# A nanobody at the histidine of a four-helix bundle

A histidine, able both to pack with its flat ring and to form hydrogen bonds, stood out among the mostly aliphatic side chains of this site. The target was a bacterial four-helix bundle protein, and the binder was a 120-residue nanobody.

Target sequence: MDMVVQIYQLSTAFPNSEIYRLTSQITRAASSVPANIAEGHARGTTKIDFAHFLAIAKGSLMETETFLMLAVRLNNLTPEQANPTLSLITEISKMLTSLRYRILNN

Starting nanobody: QVQLQESGGGLVQPGGSLRLSCAASGSISDVIGMGWYRQTPGNQRELVATIFIGILTNYADSLKGRFTISRENAENTVYLQMNSLKPEDTAIYYCKYSDLSDDDDLESYWGQGTQVTVSS

Folding the sequences together gives this model.
């Protein structure tokens, strides 16, 4: 299951009082990850442009991680609910870092 | 050196469904992304959906969850499931494939396009 879909599904467990705060922020951040890759990909005639958008996407990914960790700390999610998605975020982060390194150092 | 074979387009009534497929073959390298764009006359190609690095999906905001992109069994084939089709979805649908060449340069390839017509 895709990371963005997992985030949307997890956010359904948040209280209605969080709709304009945590729910809005985490879903925006998660959706920005593939959206930034798509922006660089659609423009993608140079390695430098693509690498720039990969860096932005990674920033949004780390923001998503931060909000997910906060959701656990606020007891909106259990660690068991969040851990599969946190593991997926880590894997994607490694893929983005490795890809950006290859593009910039070759 | 990458060839894209698109299939699944055609004529369908409003509310119907179609499933597009795009298979990449030839000199396949490290795949960055595969996905679908569409174009109506007089307009630029617009993003429909893409899978990046085999794992991250991206959709155009305007599709309201009616379309699903998928990849099956680590193949170099992607599918676009299109449900609840509307006349506004009438367009030529193009597959796009991107990878890194042997020299780690970005390379992109486009299919020839497949017509989707939603009409009563």
């Amino acid at each position: 299951m895709d990371m963005v879909v997992q985030i949307y599904q997890l956010s359904t467990a948040f209280p209605n009082s969080e709709i304009y705060r945590l729910t809005s922020q985490i879903t925006r951040a998660a959706s920005s990850v593939p959206a930034n890759i798509a922006e660089g990909h659609a423009r993608g005639t140079t390695k430098i442009d693509f690498a720039h958008f990969l860096a932005i996407a990674k920033g949004s990914l780390m923001e998503t991680e931060t909000f997910l960790m906060l959701a656990v700390r606020l007891n909106n999610l259990t660690p068991e609910q969040a851990n599969p998605t946190l593991s997926l975020i880590t894997e994607i982060s490694k893929m983005l870092t490795s890809l950006r390194y290859r593009i910039l150092n070759n | 050196q990458v060839q894209l074979q698109e299939s699944g387009g055609g004529l369908v009534q409003p509310g119907g469904s179609l499933r597009l497929s795009c298979a990449a073959s030839g000199s396949i390298s490290d795949v960055i992304g595969m996905g679908w764009y569409r174009q109506t006359p007089g307009n630029q190609r617009e993003l429909v959906a893409t899978i990046f690095i085999g794992i991250l999906t991206n959709y155009a905001d305007s599709l309201k969850g009616r379309f699903t992109i998928s990849r099956e069994n680590a193949e170099n084939t992607v599918y676009l499931q299109m449900n609840s089709l509307k006349p506004e979805d009438t367009a030529i649908y193009y597959c796009k494939y991107s990878d890194l060449s042997d020299d780690d340069d970005l390379e992109s390839y486009w299919g020839q396009g497949t017509q989707v017509t939603v009409s009563s």

All structures and outcomes here were computed from models of the interface, and none was measured. Residues are numbered sequentially along each chain, not by an antibody scheme.

At the start, that histidine, target His41, met binder Phe52 from the CDR2 loop and Lys96 and Ser98 from CDR3. CDR2 also covered helical surface around target Val33, Ile92 and Met95, while CDR1 and CDR3 reached target Phe50, Leu99 and Arg102.

## Design 1: F52V/I55N/L56H/L106I

The F52V/I55N/L56H/L106I variant was predicted to be a far weaker binder than the starting design. All four original side chains had made nonpolar contacts, including binder Phe52 with target Ile37, Ala38 and His41. The variant could not be placed reliably, so its contacts were unknown. Shrinking the ring and making positions 55 and 56 polar plausibly spoiled the packing, but no single change could be blamed.

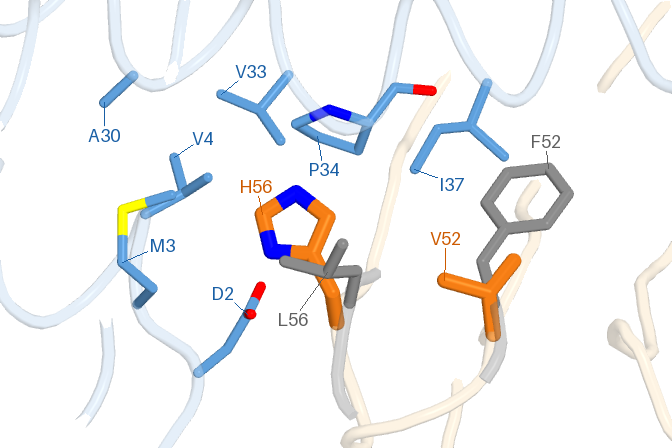
L56H and F52V laid onto the earlier design's pose near target Val33, Pro34 and Ile37, with old side chains gray, new ones orange and target residues blue. Dashes in these pictures mark polar contacts in a single prediction; some don't hold up in repeat predictions, and the text doesn't count them.

## Design 2: T57P/L106I

T57P/L106I was expected to weaken binding greatly. Binder Thr57 had hydrogen-bonded to target Asp2 through backbone and side chain, and binder Leu106 had rested against target Phe50. Proline lacks both the amide hydrogen and the hydroxyl, while isoleucine branches closer to the backbone than leucine. Either could have mattered, and no dependable model of the complex emerged.

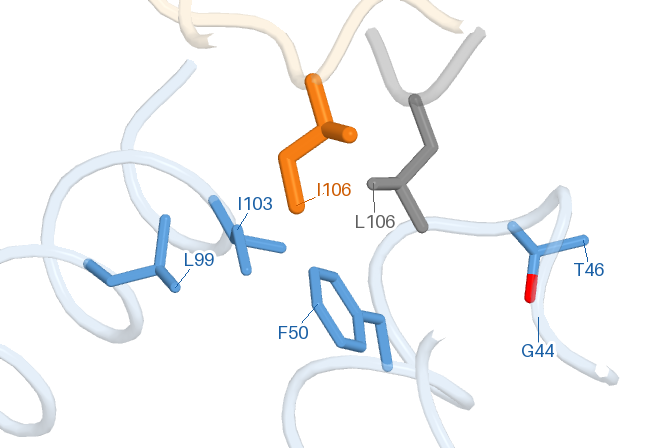
L106I beside target Phe50, Leu99 and Ile103.

## Design 3: I55M/K96F

With I55M/K96F, binding was predicted to be better, and this became the best design so far. Binder Met55 kept the contact with target Ile92 and exchanged Leu88 for Met95. Binder Phe96 still lay against target His41, though without lysine's hydrogen bond to its backbone. Elsewhere, binder Asn58 reached target Ala38 and binder Leu100 reached target Arg102. The gain belonged to the pair of changes.

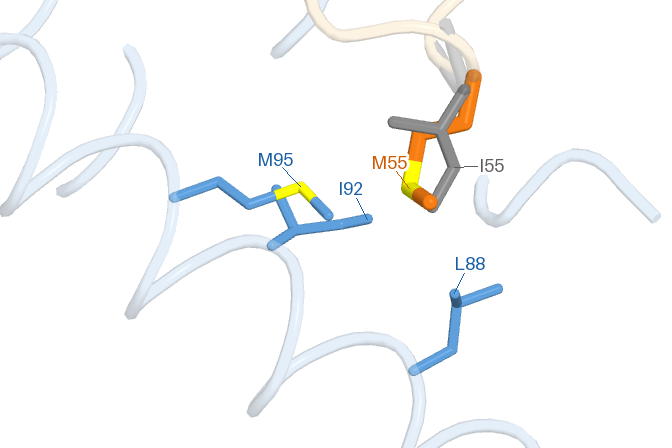
I55M with target Leu88, Ile92 and Met95.

## Design 4: M55T

The M55T variant's modelled binding outperformed design 3, and the change was carried forward. Binder Thr55 gave up methionine's packing against target Ile92 and Met95 and only grazed Met1 and Asp2, while binder Ile53 gained contact with target Ile37. A smaller residue at 55 may have let the neighbouring part of the loop settle against the helices.

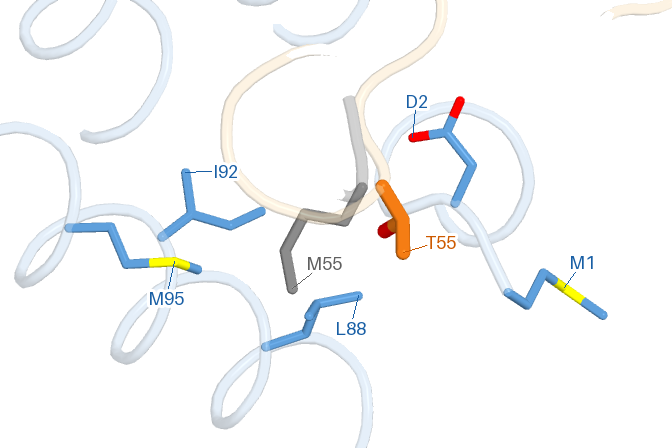
M55T with target Met1, Asp2, Ile92 and Met95.

## Design 5: I53L/T57P/N58Y/D103Y

The prediction classed I53L/T57P/N58Y/D103Y as affinity-enhancing, making it the best design so far. Binder Tyr58 covered target Ala35 as well as Pro34 and Ala38, small residues that leave room for a ring. Binder Leu53 kept target Met95 and Leu96 but released Ile37. Binder Pro57 packed against target Asp2 in place of the hydrogen bonds, and the backbone bond from binder position 103 moved from target Asn106 to Lys47.

No change could be credited alone. Proline was tolerated here, however, which cast suspicion on L106I in design 2.

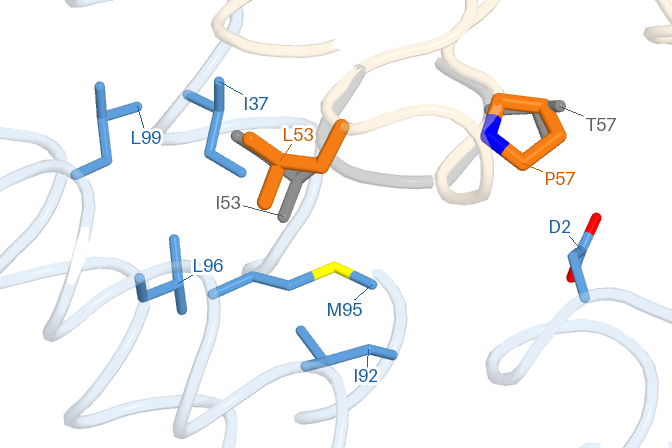
I53L and T57P with target Asp2, Ile37, Met95 and Leu96.

## Design 6: F96K

The F96K variant was predicted to bind about as well as design 5, which was retained. Binder Phe96 had leaned on target His41, whereas the restored lysine found no lasting partner. Binder Ile32 and Asp102 picked up contacts with the histidine as Ser98 lost its hydrogen bond to it. The ring at 96 thus seemed dispensable in this setting, perhaps because other residues compensated.

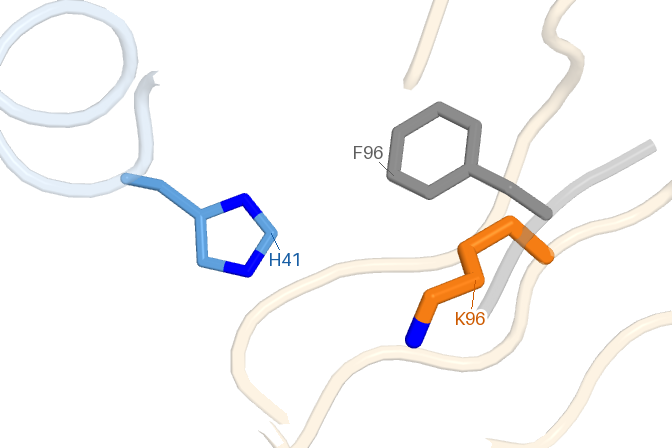
F96K beside target His41.

## Design 7: D102P

D102P was expected to weaken binding and was not kept. Binder Asp102 had only brushed target Lys47, and proline made no stable contact. Nearby, binder Leu100 lost its packing against that lysine and binder Ser101 its backbone hydrogen bond to it. Proline restricts backbone geometry, so it may have reshaped CDR3 from a position that itself hardly met the target.

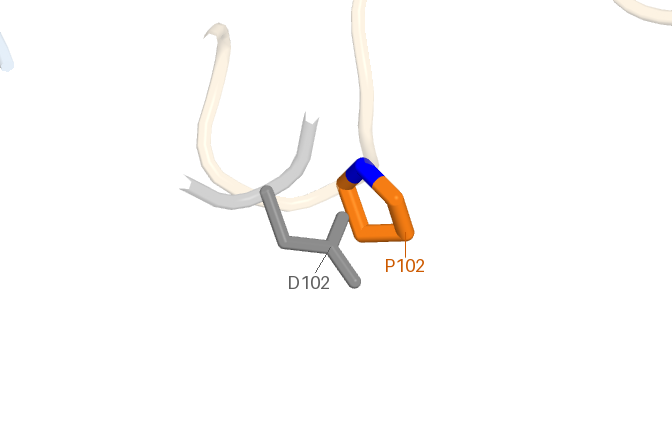
D102P, with the old binder laid onto the new pose and no target residue close enough to draw.

## Design 8: L56I/Y58F/S98I/L106D

With L56I/Y58F/S98I/L106D, predicted binding was far poorer than for the best design so far. Binder Leu106 had nestled among target His41, Lys47 and Phe50, and aspartate held none of them. Binder Ile98 still touched the histidine but could not form serine's hydrogen bond. Binder Ile56 shifted from target Val33 toward Pro34 and Ile37, while binder Phe58 kept tyrosine's partners. A charge at the largely nonpolar seat of residue 106 was a likely cost, though it was not tested alone.

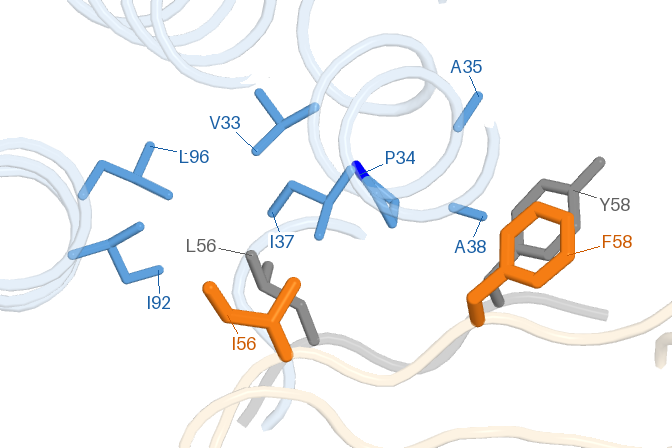
L56I and Y58F with target Val33, Pro34, Ala35, Ile37 and Ala38.

## Design 9: V31L/L53M

The V31L/L53M variant's computed binding fell far short of design 5. Binder Val31 had touched target Leu99, a contact that leucine lost despite being longer. Binder Met53 kept target Met95 and Leu96, but binder Thr55 left target Ile92, and CDR3 lost contacts with target Lys47. Both changes preserved hydrophobicity, which suggested that shape mattered at one or both positions.

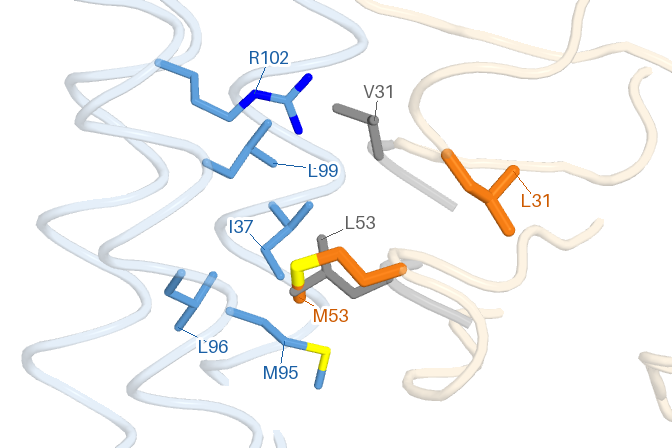
L53M and V31L with target Met95, Leu96 and Leu99.

## Design 10: D104G

On making D104G, predicted binding stayed about level, and design 5 remained the best so far. Binder Asp104 had shared a backbone-to-backbone hydrogen bond with target Lys47, whereas glycine only skimmed that residue, Arg102, Ile103 and Asn106. New packing, including binder Ile32 against target Leu99, may have compensated. Binder Leu100 and Ser101 let go of target Lys47 just as in design 7, so those losses alone did not explain the earlier decline.

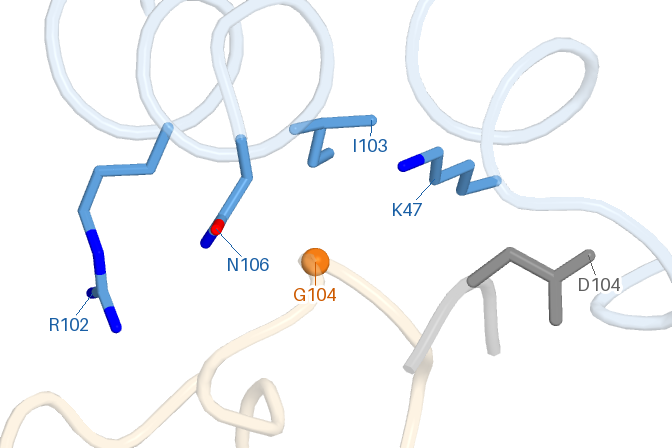
D104G, with the old binder laid onto the new pose, near target Lys47, Arg102, Ile103 and Asn106.

## Design 11: V31A/L56I

V31A/L56I was computed to be strongly affinity-reducing. Binder Ala31 no longer reached target Leu99, and binder Ile56 exchanged target Val33 and Ile92 for Pro34 and Ile37. The first loss echoed design 9 and the shift echoed design 8. Both original side chains therefore seemed well fitted, although neither change was isolated.

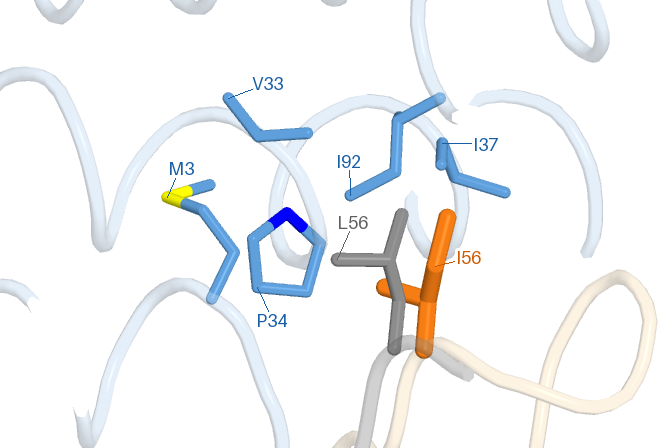
L56I with target Val33, Pro34, Ile37 and Ile92.

## Design 12: P57L/D104Y

P57L/D104Y was expected to weaken binding relative to the best design so far. Binder Leu57 kept the packing against target Asp2 and regained a backbone hydrogen bond to it. Binder Tyr104 lay against target Arg102 and Asn106, but the backbone bonds from binder positions 101 and 104 to target Lys47 disappeared. The new contacts apparently did not repay a rearranged CDR3, the loss of proline's rigidity, or both.

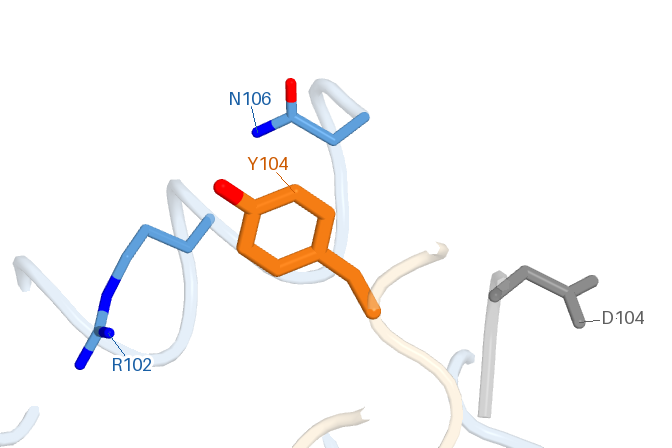
D104Y near target Arg102 and Asn106, with the old binder laid onto the new pose.

## Design 13: F52I/T55Y/L56F/Y103E

With F52I/T55Y/L56F/Y103E, binding was predicted to be much poorer, and the binder's placement was too uncertain to assign contacts. The changes removed the ring that had met target His41, put large rings at neighbouring positions facing target Ile92, and added another acid to CDR3. Crowding in CDR2 was one plausible cause among several.

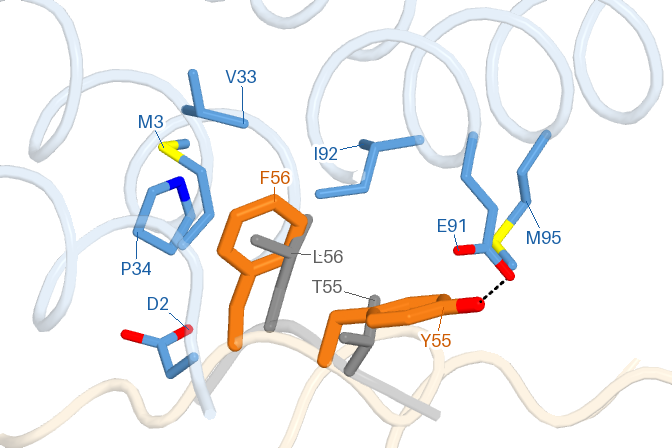
L56F and T55Y with target Val33, Pro34, Ile92 and Met95.

## Design 14: F96I/L100Q/D102Q/D104Y

In modelled binding, the F96I/L100Q/D102Q/D104Y variant greatly underperformed design 5. Binder Leu100 had bridged target Lys47, Leu99 and Ile103, whereas the polar glutamine met only Arg102. Binder Ile96 scarcely reached target His41, binder Gln102 had no steady partner, and binder Tyr104 rested on target Asn106. CDR3 also lost its backbone bonds to target Lys47, so the decline probably reflected lost packing and hydrogen bonding together.

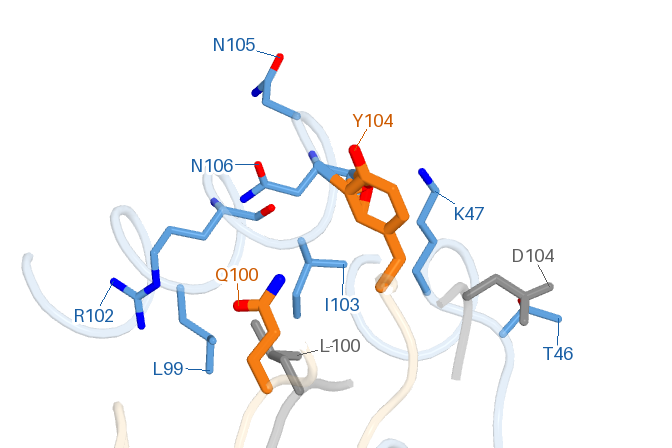
L100Q and D104Y with target Lys47, Leu99, Arg102, Ile103 and Asn106.

## Design 15: L53G/L100K

On making L53G/L100K, predicted binding dropped steeply. No trustworthy arrangement of the complex was found, leaving only the old contacts as a guide. Glycine removed the side chain that had covered target Met95 and Leu96, while lysine brought a positive charge to a position near target Lys47 and Arg102. Either could have undone a hydrophobic anchor.

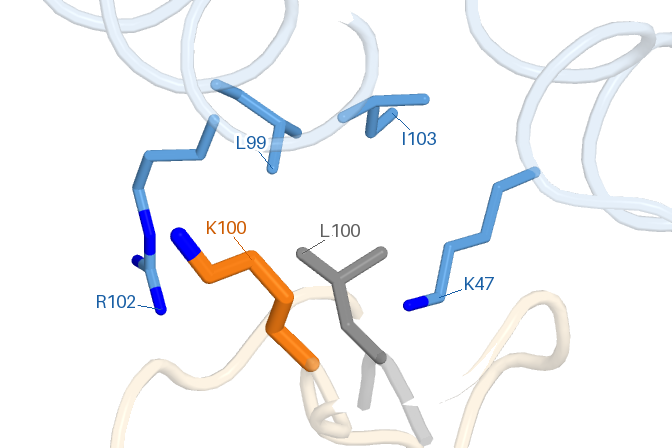
L100K laid onto the earlier design's pose among target Lys47, Leu99, Arg102 and Ile103.

## Design 16: T55L

The T55L variant was predicted to be a much weaker binder than the best design so far. Binder Leu55 met target Met95 where threonine had met Ile92, and binder Ser98 lost its packing against target His41. These modest shifts did not fully explain so large a fall. Together with design 4, however, the result suggested that position 55 suited a small, partly polar residue better than a larger hydrophobic one.

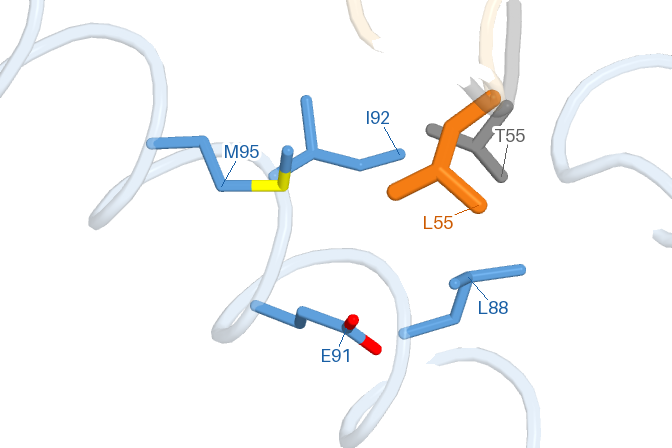
T55L with target Leu88, Glu91, Ile92 and Met95.

## Design 17: V31N/T55R

V31N/T55R was expected to weaken binding severely, and the variant had no reliable modelled position on the target. Asparagine put a polar amide where binder Val31 had met target Leu99, and arginine put a long, charged chain where binder Thr55 had met target Ile92. Both seemed poor matches for aliphatic partners, but their effects could not be separated.

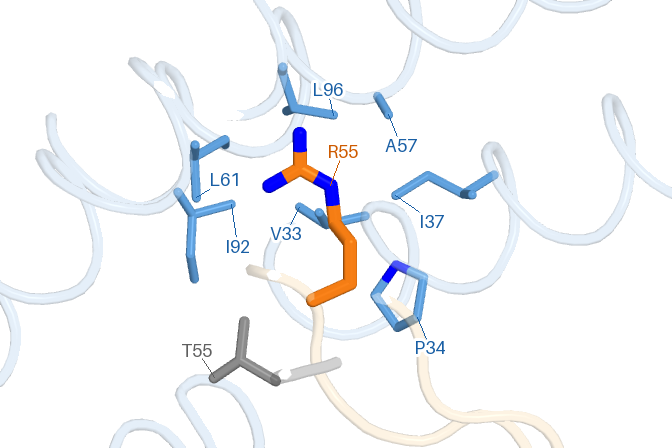
T55R laid onto the earlier design's pose, with target Val33, Ile37, Ile92 and Leu96.

## Design 18: F52M/L100F

With F52M/L100F, computed binding was far poorer than for design 5. Binder Met52 kept target Ile37 and His41 but lost Ala38. Binder Phe100 kept target Ile103 but exchanged Lys47 and Leu99 for Arg102, and binder Ser101 and Asp104 lost their backbone bonds to that lysine. A flexible chain may have replaced the ring poorly at 52, or a ring may have been too bulky at 100.

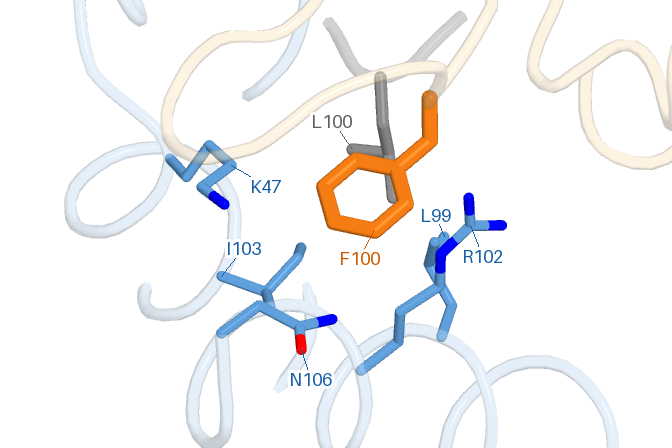
L100F with target Lys47, Leu99, Arg102 and Ile103.

## What the target favored

Design 5 was the best overall, with predicted binding far better than at the start. It carried I53L/I55T/T57P/N58Y/K96F/D103Y, and its interface was modelled with confidence.

Final nanobody: QVQLQESGGGLVQPGGSLRLSCAASGSISDVIGMGWYRQTPGNQRELVATIFLGTLPYYADSLKGRFTISRENAENTVYLQMNSLKPEDTAIYYCFYSDLSDYDDLESYWGQGTQVTVSS

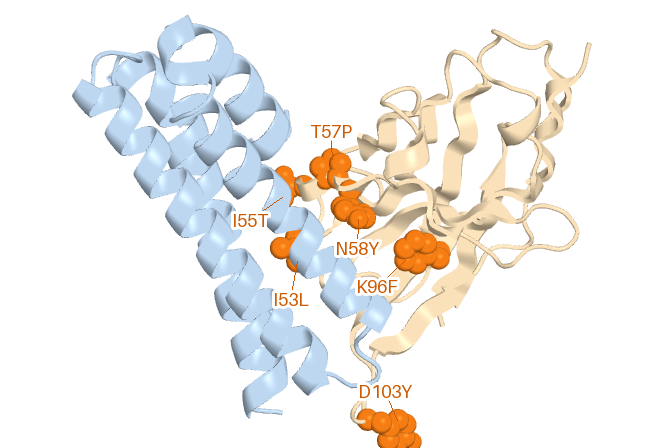
The whole final complex, with the target pale blue, the binder pale orange and side chains that differ from the start as orange spheres.

The predictions favored a closely fitted, mostly nonpolar surface. In CDR2, this meant aromatic rings at binder 52, against target Ile37, Ala38 and His41, and at binder 58, over target Pro34, Ala35 and Ala38. It also meant leucines at binder 53, against target Met95 and Leu96, and at binder 56, between target Val33 and Ile92. A small threonine at binder 55 had the most direct support, since most other preferences were inferred from combined changes.

In the other loops, the favored binder set Val31 against target Leu99 and Ile32 against target Phe50, with its Leu100 and Leu106 covering the surface around target Lys47. Binder Ser98 supplied a hydrogen bond to target His41, and the CDR3 backbone bonded to target Lys47. There was latitude for lysine at binder 96 and glycine at 104.

The predictions argued against bulk at binder 55, proline at 102 and, less certainly, polar or charged replacements for the hydrophobic anchors. Even swaps among nonpolar residues often accompanied large predicted losses, so this site appeared to reward side-chain shape as well as hydrophobicity.